# Editing a nanobody against segregation and condensation protein B

Our target is segregation and condensation protein B from Bacillus licheniformis: MTLDIVNWKAIVEALLYAAGDEGLTKKQLLSVLEVDEAELLDIMLDVKETYEKEDRGIELVEYADTYMLSTKKEFAVYLKKLIEAPSKGLSQAALEVLAIVSYKQPITRAEVEEIRGVKSERILQSLVAKALLCEVGRADGPGRAILYGTTETFLEQFGLKTLEELPPLPENVEEDGVQEEADLFFENFNQTFEDLK

Our starting nanobody, numbered sequentially like the target, is: QVQLVESGGGLVQAGGSLRLSCAASGFTYSTAFMAWYRQAPGKEREWVAAINLALGGTRYADSVKGRFTISRDNAKNTVYLQMNSLKPEDTAVYYCNVVRALRGGRIEEYWGQGTQVTVSA

Backbone model:
Amino acid sequence: MTLDIVNWKAIVEALLYAAGDEGLTKKQLLSVLEVDEAELLDIMLDVKETYEKEDRGIELVEYADTYMLSTKKEFAVYLKKLIEAPSKGLSQAALEVLAIVSYKQPITRAEVEEIRGVKSERILQSLVAKALLCEVGRADGPGRAILYGTTETFLEQFGLKTLEELPPLPENVEEDGVQEEADLFFENFNQTFEDLK
Amino acid sequence: QVQLVESGGGLVQAGGSLRLSCAASGFTYSTAFMAWYRQAPGKEREWVAAINLALGGTRYADSVKGRFTISRDNAKNTVYLQMNSLKPEDTAVYYCNVVRALRGGRIEEYWGQGTQVTVSA
């Protein structure tokens, strides 16, 4: 049977909606849909074209090997009217990573994971795809690790003129405790924005 | 237009100190990162240190930790690299690099022309 019989676009939309801001990798989609790579490419191009239509408010975004749904830039004026909840549309895990990066930037994924105690690669990829973070350099060492930082989009979404408007961390904080450090960054971030849920 | 001008290089004996400056103009500091790189003859350019110009967060390559300090003076739009306890292995052309993290995740990257640091044995 041809791809036209199976409603691949609806299936992919449901999967990406369920995956949220972590998205789904190419490998995950191949496994779930039980298609080969050429078939997946055709399906995803069709999905992308569907969202390029003017009557859709979201778009398909690809970063590295991960696909996700994001809002279109041209609707930012309407989305800003929701600014009372600047964290809206971000998972708790994404907010935690974002808080860590906002205070510790420039920072590597390994350092984020050390603070959090859990793997964070897909969350970092999602935040980059949302343009809240970006790659700002490469550190020395094995693999020449990516350094992450926040963007002007981050400042705009959280209503900040500069990063100096973030509440300061307590001066006497030790950085030895991974979980305690992550909780501290998150608490300071929450104190500024109150709407983290 | 963004302009980066390095200064402060020169010849110094091992164990000595130098202070490099990178004067920057033509951008805002709200989402800018600055780094020093160096390149010795016949070697690839390597990262030395970085600073978030807005927050002052710093990072160092292992080879320079404890000897080099990166700092900023935002009023003068200038970043400094204080280099202490210099070794002949620190001999290189030092480059100033600026990265701006813009709206939509777009990146603007700029490089200075470099300043020579020579450390004699």
């Amino acid at each position: 049977m041809t791809l036209d019989i199976v409603n691949w676009k609806a299936i992919v939309e449901a999967l990406l909606y369920a995956a949220g801001d972590e998205g789904l990798t190419k490998k995950q989609l191949l496994s779930v849909l039980e298609v080969d790579e050429a078939e997946l490419l055709d399906i995803m191009l069709d999905v992308k074209e569907t969202y390029e239509k003017e009557d859709r408010g979201i778009e398909l975004v690809e970063y590295a090997d991960t696909y996700m749904l994001s809002t279109k830039k041209e609707f930012a004026v309407y989305l800003k009217k929701l600014i009372e909840a600047p964290s809206k549309g971000l998972s708790q895990a994404a907010l935690e990573v974002l808080a860590i990066v906002s205070y510790k930037q420039p920072i590597t994924r390994a350092e984020v994971e050390e603070i959090r105690g859990v793997k964070s690669e897909r969350i970092l990829q999602s935040l980059v795809a949302k343009a809240l973070l970006c790659e700002v350099g490469r550190a020395d060492g094995p693999g020449r690790a990516i350094l992450y930082g926040t963007t002007e989009t981050f400042l705009e979404q959280f209503g900040l003129k500069t990063l100096e408007e973030l509440p300061p961390l307590p001066e006497n904080v030790e950085e030895d405790g991974v979980q305690e450090e992550a909780d501290l960054f998150f608490e300071n971030f929450n104190q500024t924005f109150e709407d983290l849920k | 237009q963004v302009q980066l001008v390095e200064s402060g290089g020169g010849l110094v004996q091992a164990g000595g100190s130098l202070r490099l400056s990178c004067a920057a103009s033509g951008f805002t500091y709200s989402t800018a990162f600055m780094a020093w790189y160096r390149q010795a003859p016949g070697k690839e350019r390597e990262w030395v240190a970085a600073i978030n110009l807005a927050l002052g967060g710093t990072r160092y390559a292992d080879s320079v930790k404890g000897r080099f300090t990166i700092s900023r003076d935002n009023a003068k739009n200038t970043v400094y690299l204080q280099m202490n306890s210099l070794k002949p292995e620190d001999t290189a052309v030092y480059y100033c690099n600026v990265v701006r993290a813009l709206r939509g995740g777009r990146i603007e990257e700029y490089w200075g022309q470099g300043t020579q640091v020579t450390v004699s044995a």

Every structure and every change in binding here comes from computation, not measurement.

## 1. G105Y+I107R

We begin in CDR3 with G105Y+I107R. The binder's G105 only grazes the target, while I107 rests on target C134.

The pair is predicted to be neutral, so we keep the starting design. The tyrosine reaches target A129 and A131, and the arginine trades C134 for a hydrogen bond to the backbone of target E135. Gains and losses may simply cancel.

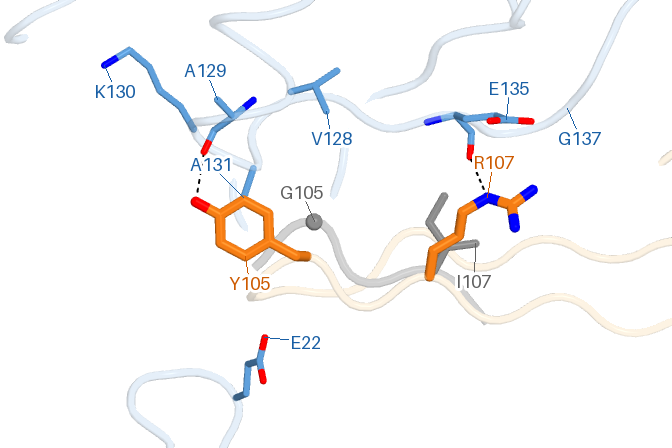
G105Y+I107R near target A129, A131 and E135, with the old binder laid onto the new pose, old side chains gray, new ones orange and target residues blue. Only one of the repeated predictions is pictured each time, with dashes for its possible hydrogen bonds; the text goes by what most predictions agree on, which may be fewer bonds.

## 2. F33L+L55H+R103K+G105W

Next comes F33L+L55H+R103K+G105W. Binder F33 lies against target Q105, P106, V136 and G149, L55 touches target L163, and R103 forms a salt bridge with target E156. G105 makes little contact.

The modelled interface deteriorates sharply. No reliable pose emerges, so we cannot inspect new contacts or single out an edit.

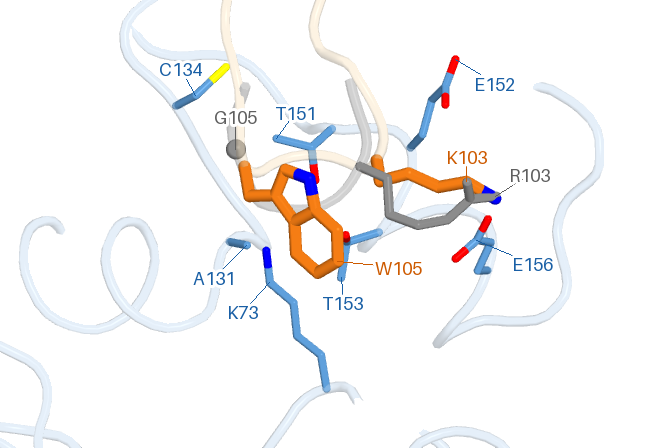
G105W and R103K, laid onto the earlier pose, near target C134, T151 and E156.

## 3. F33V+R103K

F33V+R103K revisits two of those positions: the ring beside target P106 and the arginine paired with target E156.

This is predicted to be strongly deleterious, again without a dependable pose. Perhaps valine is too small for the patch, or lysine cannot reproduce arginine's hydrogen bonding.

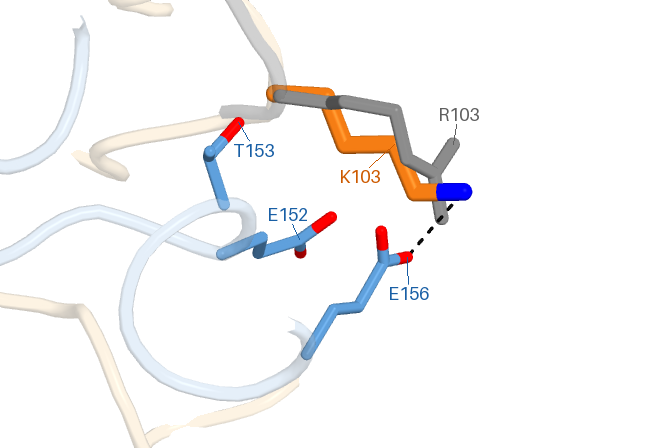
R103K beside target E152, T153 and E156.

## 4. A101R+G104N

Now consider A101R+G104N. Binder A101 sits on target T151 and bonds backbone to backbone with target E152, while the G104 backbone bonds to target T153.

The step is predicted to weaken binding greatly, and the nanobody cannot be placed with confidence. Larger side chains may keep the two chains from approaching closely.

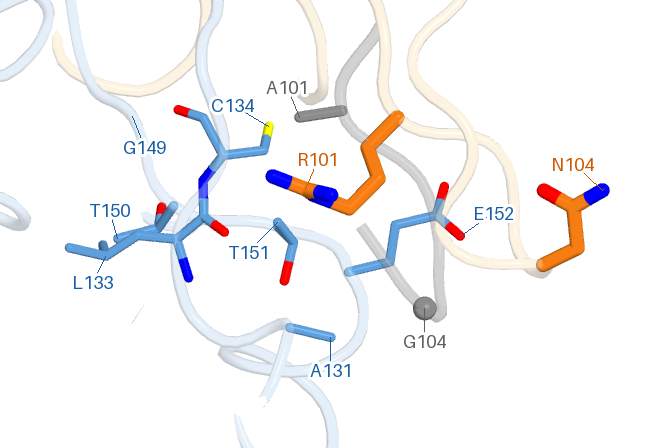
A101R+G104N, laid onto the earlier pose, near target C134, T151 and E152.

## 5. F33L+R59K

F33L+R59K changes the ring on the target's P106 and V136 patch together with binder R59, which touches target P106 and L147 and pairs with target E111.

The modelled interface deteriorates, leaving the pose uncertain. Every replacement of F33 so far fares poorly, which suggests the ring matters, although other edits always accompany it.

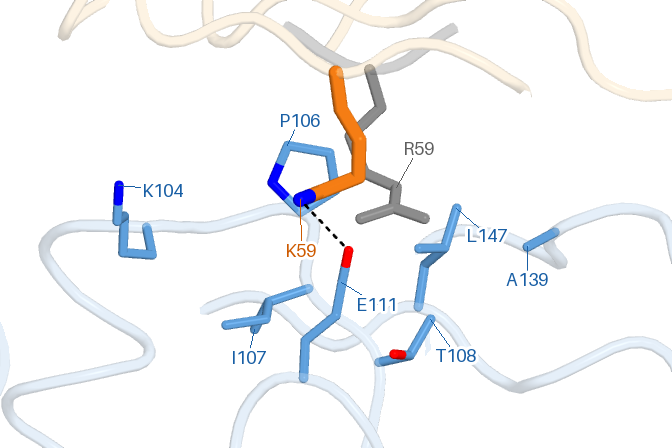
R59K among target P106, E111 and L147.

## 6. Y29R+S30R

We move along CDR1 to Y29R+S30R. Binder Y29 has no consistent partner, and S30 merely brushes target L155, K161 and L163.

The pair is predicted to be beneficial and becomes the running best. R29 meets target Y63. R30 lies along target M68 and L155, forms a salt bridge with target E152, and hydrogen bonds to target S70 and the K161 backbone. Arginine's long stem and charged tip probably reach a surface that serine cannot.

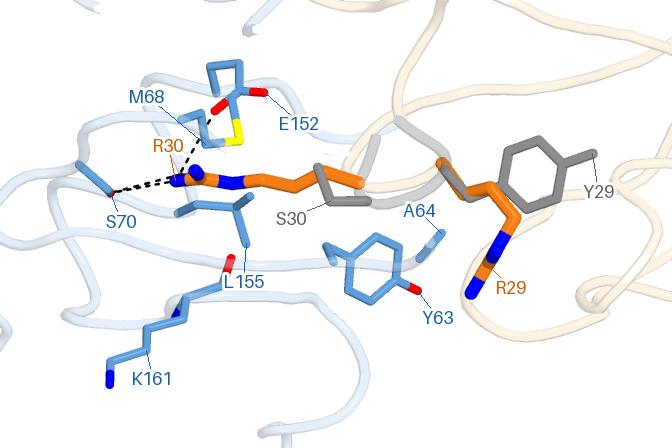
Y29R+S30R near target Y63, M68 and E152, with the old binder laid onto the new pose.

## 7. T31D+Y110R

On that background we try T31D+Y110R. Binder T31 contacts target T151, E152 and L155, hydrogen bonding to E152. Y110 skims target E22.

This is predicted to weaken binding. D31 puts a negative charge beside target E152, R110 finds no stable partner, and binder R30 loses its salt bridge to E152, although binder R100 gains one. Repulsion is a plausible cause, but the edits are not separated.

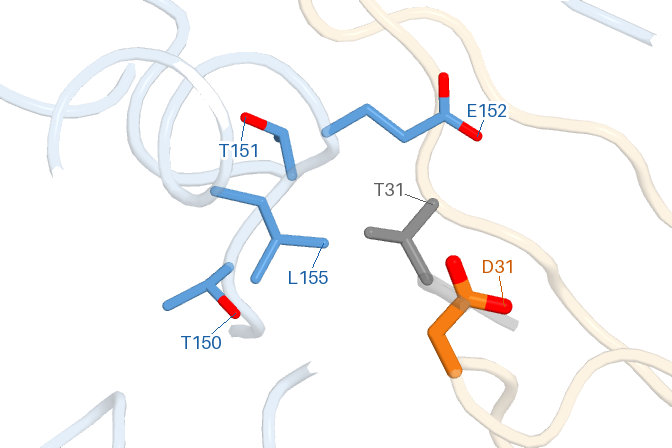
T31D beside target T151, E152 and L155.

## 8. R30S

R30S restores the original serine, removing the arginine that engages target M68, S70, E152, L155 and K161.

The edit is predicted to be deleterious. Serine makes only glancing contacts, and binder R103 loses a backbone hydrogen bond to target D21. Because R29 stays in the binder, we learn that R30 makes a contribution of its own.

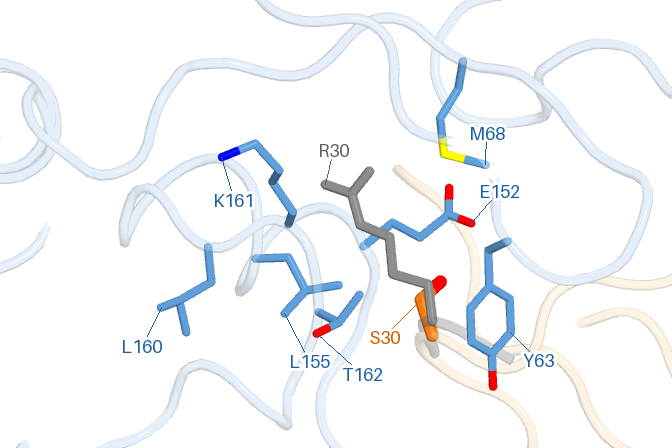
R30S near target M68, E152, L155 and K161.

## 9. R100S

With R100S, we replace a CDR3 arginine that bonds to the backbone of target D21 and leans on target E22.

The modelled interface improves, giving a new running best. Serine itself has no lasting contact, but binder T28 now bonds to target T66, R29 reaches target E22, and R30 settles against target K161. The benefit seems indirect: removing a bulky residue may let CDR1 sit better.

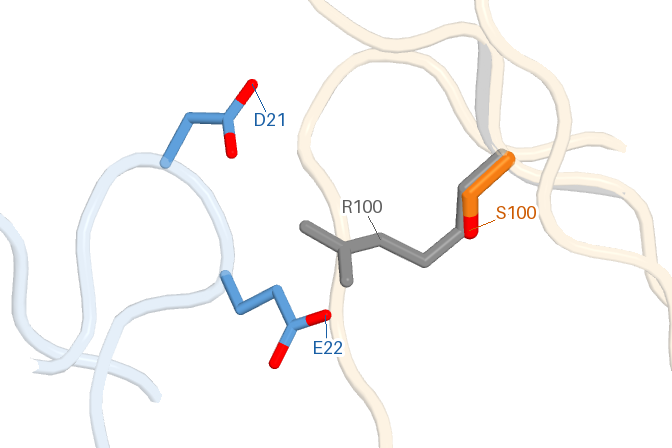
R100S beside target D21 and E22.

## 10. L53Y+L102I

L53Y+L102I alters two lightly engaged leucines, L53 near target Y63 and L102 near target D21, T151 and E152.

The pair is predicted to be strongly deleterious. Y53 has no steady partner, I102 touches target E152, and CDR1 loses contacts with target T66, E22 and Y63. The binder may have shifted, but the local contacts do not explain so large an effect.

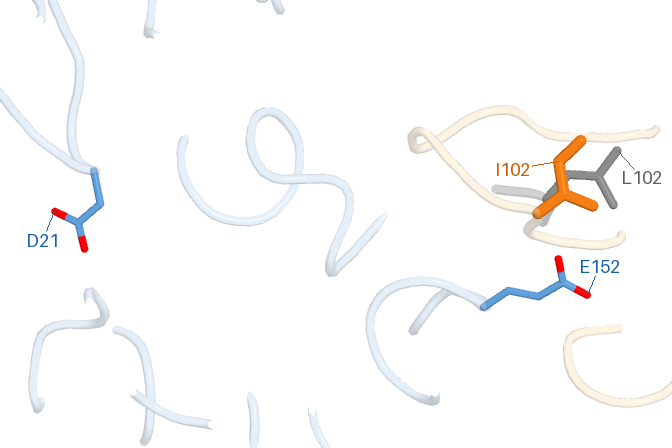
L102I beside target D21 and E152.

## 11. L55R+R59K+R103P+G105S

Take L55R+R59K+R103P+G105S. Binder L55 touches target L163, R59 bonds to target E111 and the K104 and P106 backbones, and R103 pairs with target D21 and E156. G105 is scarcely engaged.

The modelled interface deteriorates markedly. R55 and S105 gain hydrogen bonds to the target backbone. K59 keeps the salt bridge but loses the backbone bonds, and P103 gives up both salt bridges. Those losses, along with lost CDR1 contacts, probably outweigh the gains.

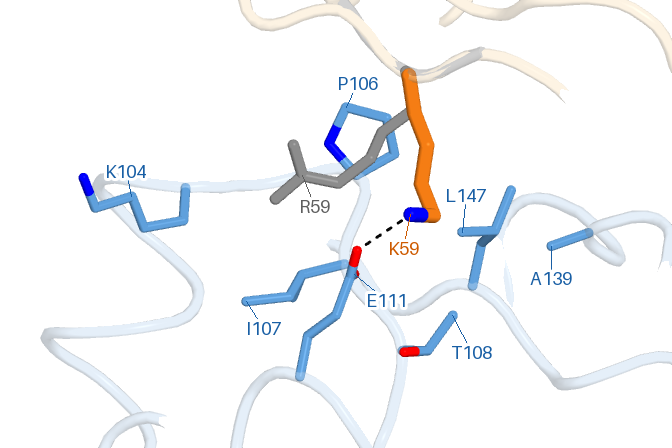
R59K among target K104, P106 and E111.

## 12. T28D+A54V+G57N+I107T

T28D+A54V+G57N+I107T spans all three loops. Binder T28 contacts target A64 and T66, A54 touches target L163, G57 hovers by target Q105 and P106, and I107 covers target C134.

The combination is predicted to strengthen binding, and we carry it forward. N57 bonds to the backbones of target Y103 and Q105, V54 meets target E164, and T107 stays on C134. However, D28 sits near the like charge of target E152, and binder R30 releases target M68 and S70. A closer CDR2 fit may pay for these costs, though we cannot credit any one edit.

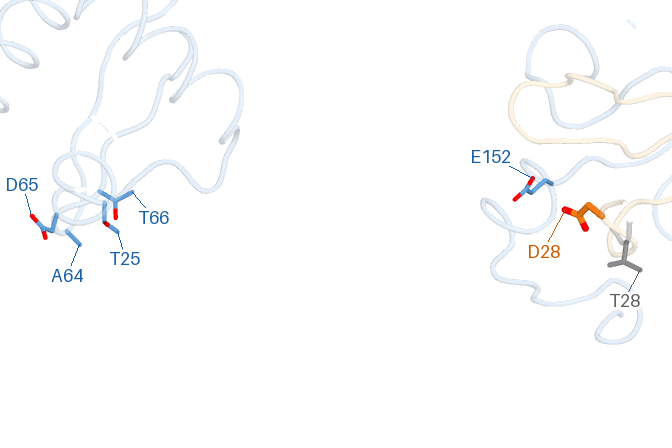
T28D near target A64, T66 and E152.

## 13. N52Q

N52Q lengthens a CDR2 side chain that rests against target Q105.

The edit is predicted to be neutral, and the running best keeps N52. Glutamine touches the same residue, so either amide seems to fit.

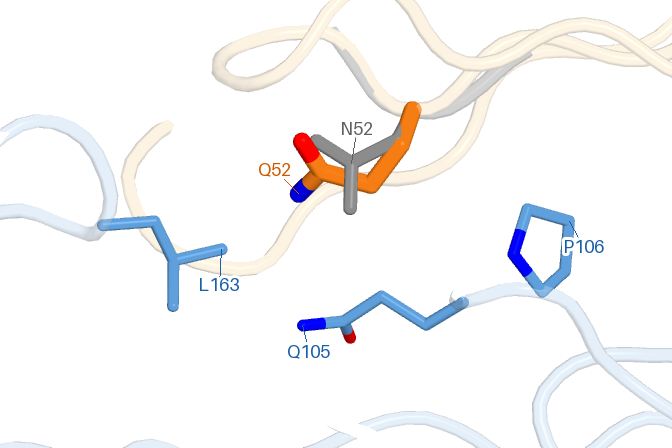
N52Q near target Q105, P106 and L163.

## 14. V99Y+L102R+G105I+T107I

Back in CDR3, we have V99Y+L102R+G105I+T107I. Binder V99 contacts target V136 and T107 contacts target C134, while L102 and G105 just graze the area around target T151.

This is predicted to weaken binding severely, with no trustworthy pose. Added bulk may crowd the loop, though isoleucine at 107 is accommodated in the earlier designs.

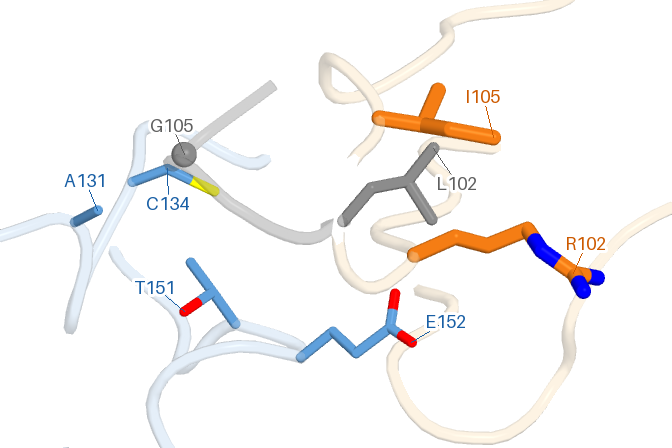
L102R and G105I, laid onto the earlier pose, near target C134, T151 and E152.

## 15. A101Q

A101Q changes only the alanine that touches target T151 and shares a backbone hydrogen bond with target E152.

The modelled interface deteriorates steeply. Glutamine still touches T151 and bonds to the E152 backbone, but the bond between the two backbones is gone. Binder R103 and G104 also lose their backbone bonds to target E152 and T153. Alanine's small size probably lets this whole stretch lie close.

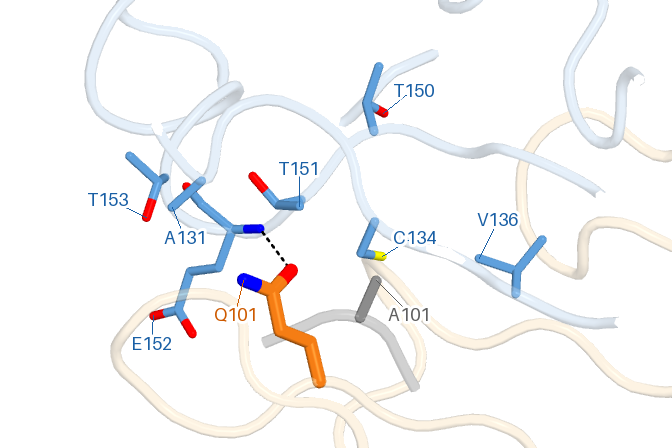
A101Q beside target T151, E152 and T153.

## 16. F33M+A101D

F33M+A101D edits that same alanine on target T151, plus the ring covering target Q105, P106, V136 and G149.

The pair is predicted to be strongly deleterious. M33 loses target G149, D101 brings negative charge near target E152, and the backbone pairing disappears again. This fits a need for a small residue at 101, although methionine may share the blame.

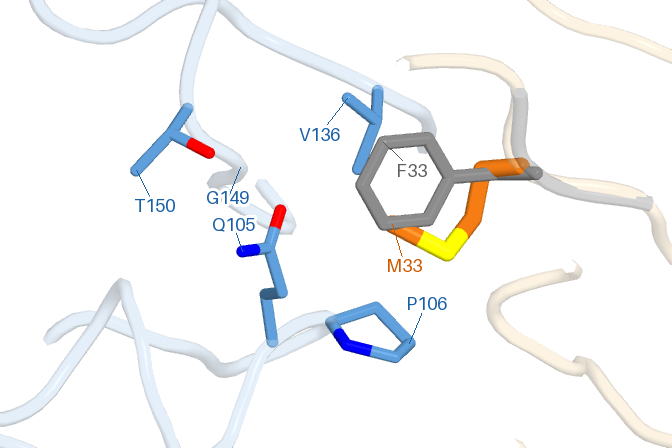
F33M among target Q105, P106, V136 and G149.

## What this target wants

Our overall best comes from step 12 and carries T28D+Y29R+S30R+A54V+G57N+R100S+I107T. It is predicted to bind far better than the starting design, with a confidently modelled interface.

Its sequence is: QVQLVESGGGLVQAGGSLRLSCAASGFDRRTAFMAWYRQAPGKEREWVAAINLVLGNTRYADSVKGRFTISRDNAKNTVYLQMNSLKPEDTAVYYCNVVSALRGGRTEEYWGQGTQVTVSA

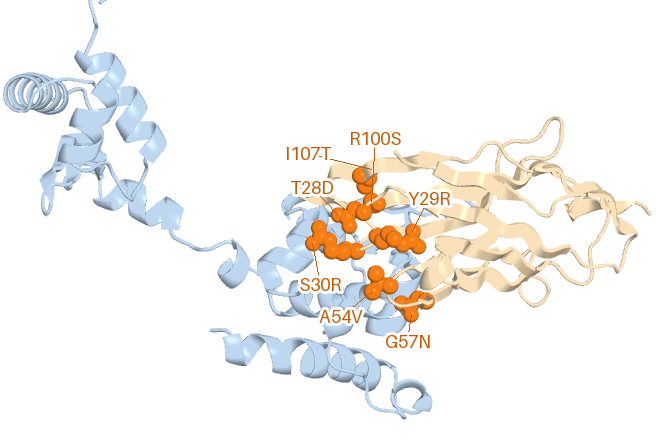
The whole final complex, with the target pale blue, the binder pale orange and side chains that differ from the start as orange spheres.

The predictions favor arginines facing the target's glutamates: binder R30 at E152, R59 at E111, and R103 at E152 and E156. Of these, only R30 is tested alone. Positive charge does not help everywhere, since serine does better than arginine at binder position 100.

They also favor a compact CDR3 edge, with binder A101 and G104 holding their backbones against target E152 and T153. Binder F33 covers the target's P106 and V136 patch, where an aromatic ring appears preferable, and framework W47 lies across target R138 to D140. A hydrogen bonding side chain at binder position 57 looks useful too, though it arrives with other edits.

What should we avoid? Above all, the predictions disfavor enlarging binder A101. With less certainty, they argue against replacing F33, R59 or R103, crowding CDR3, and placing acids at binder positions 31 or 101, directly against target E152.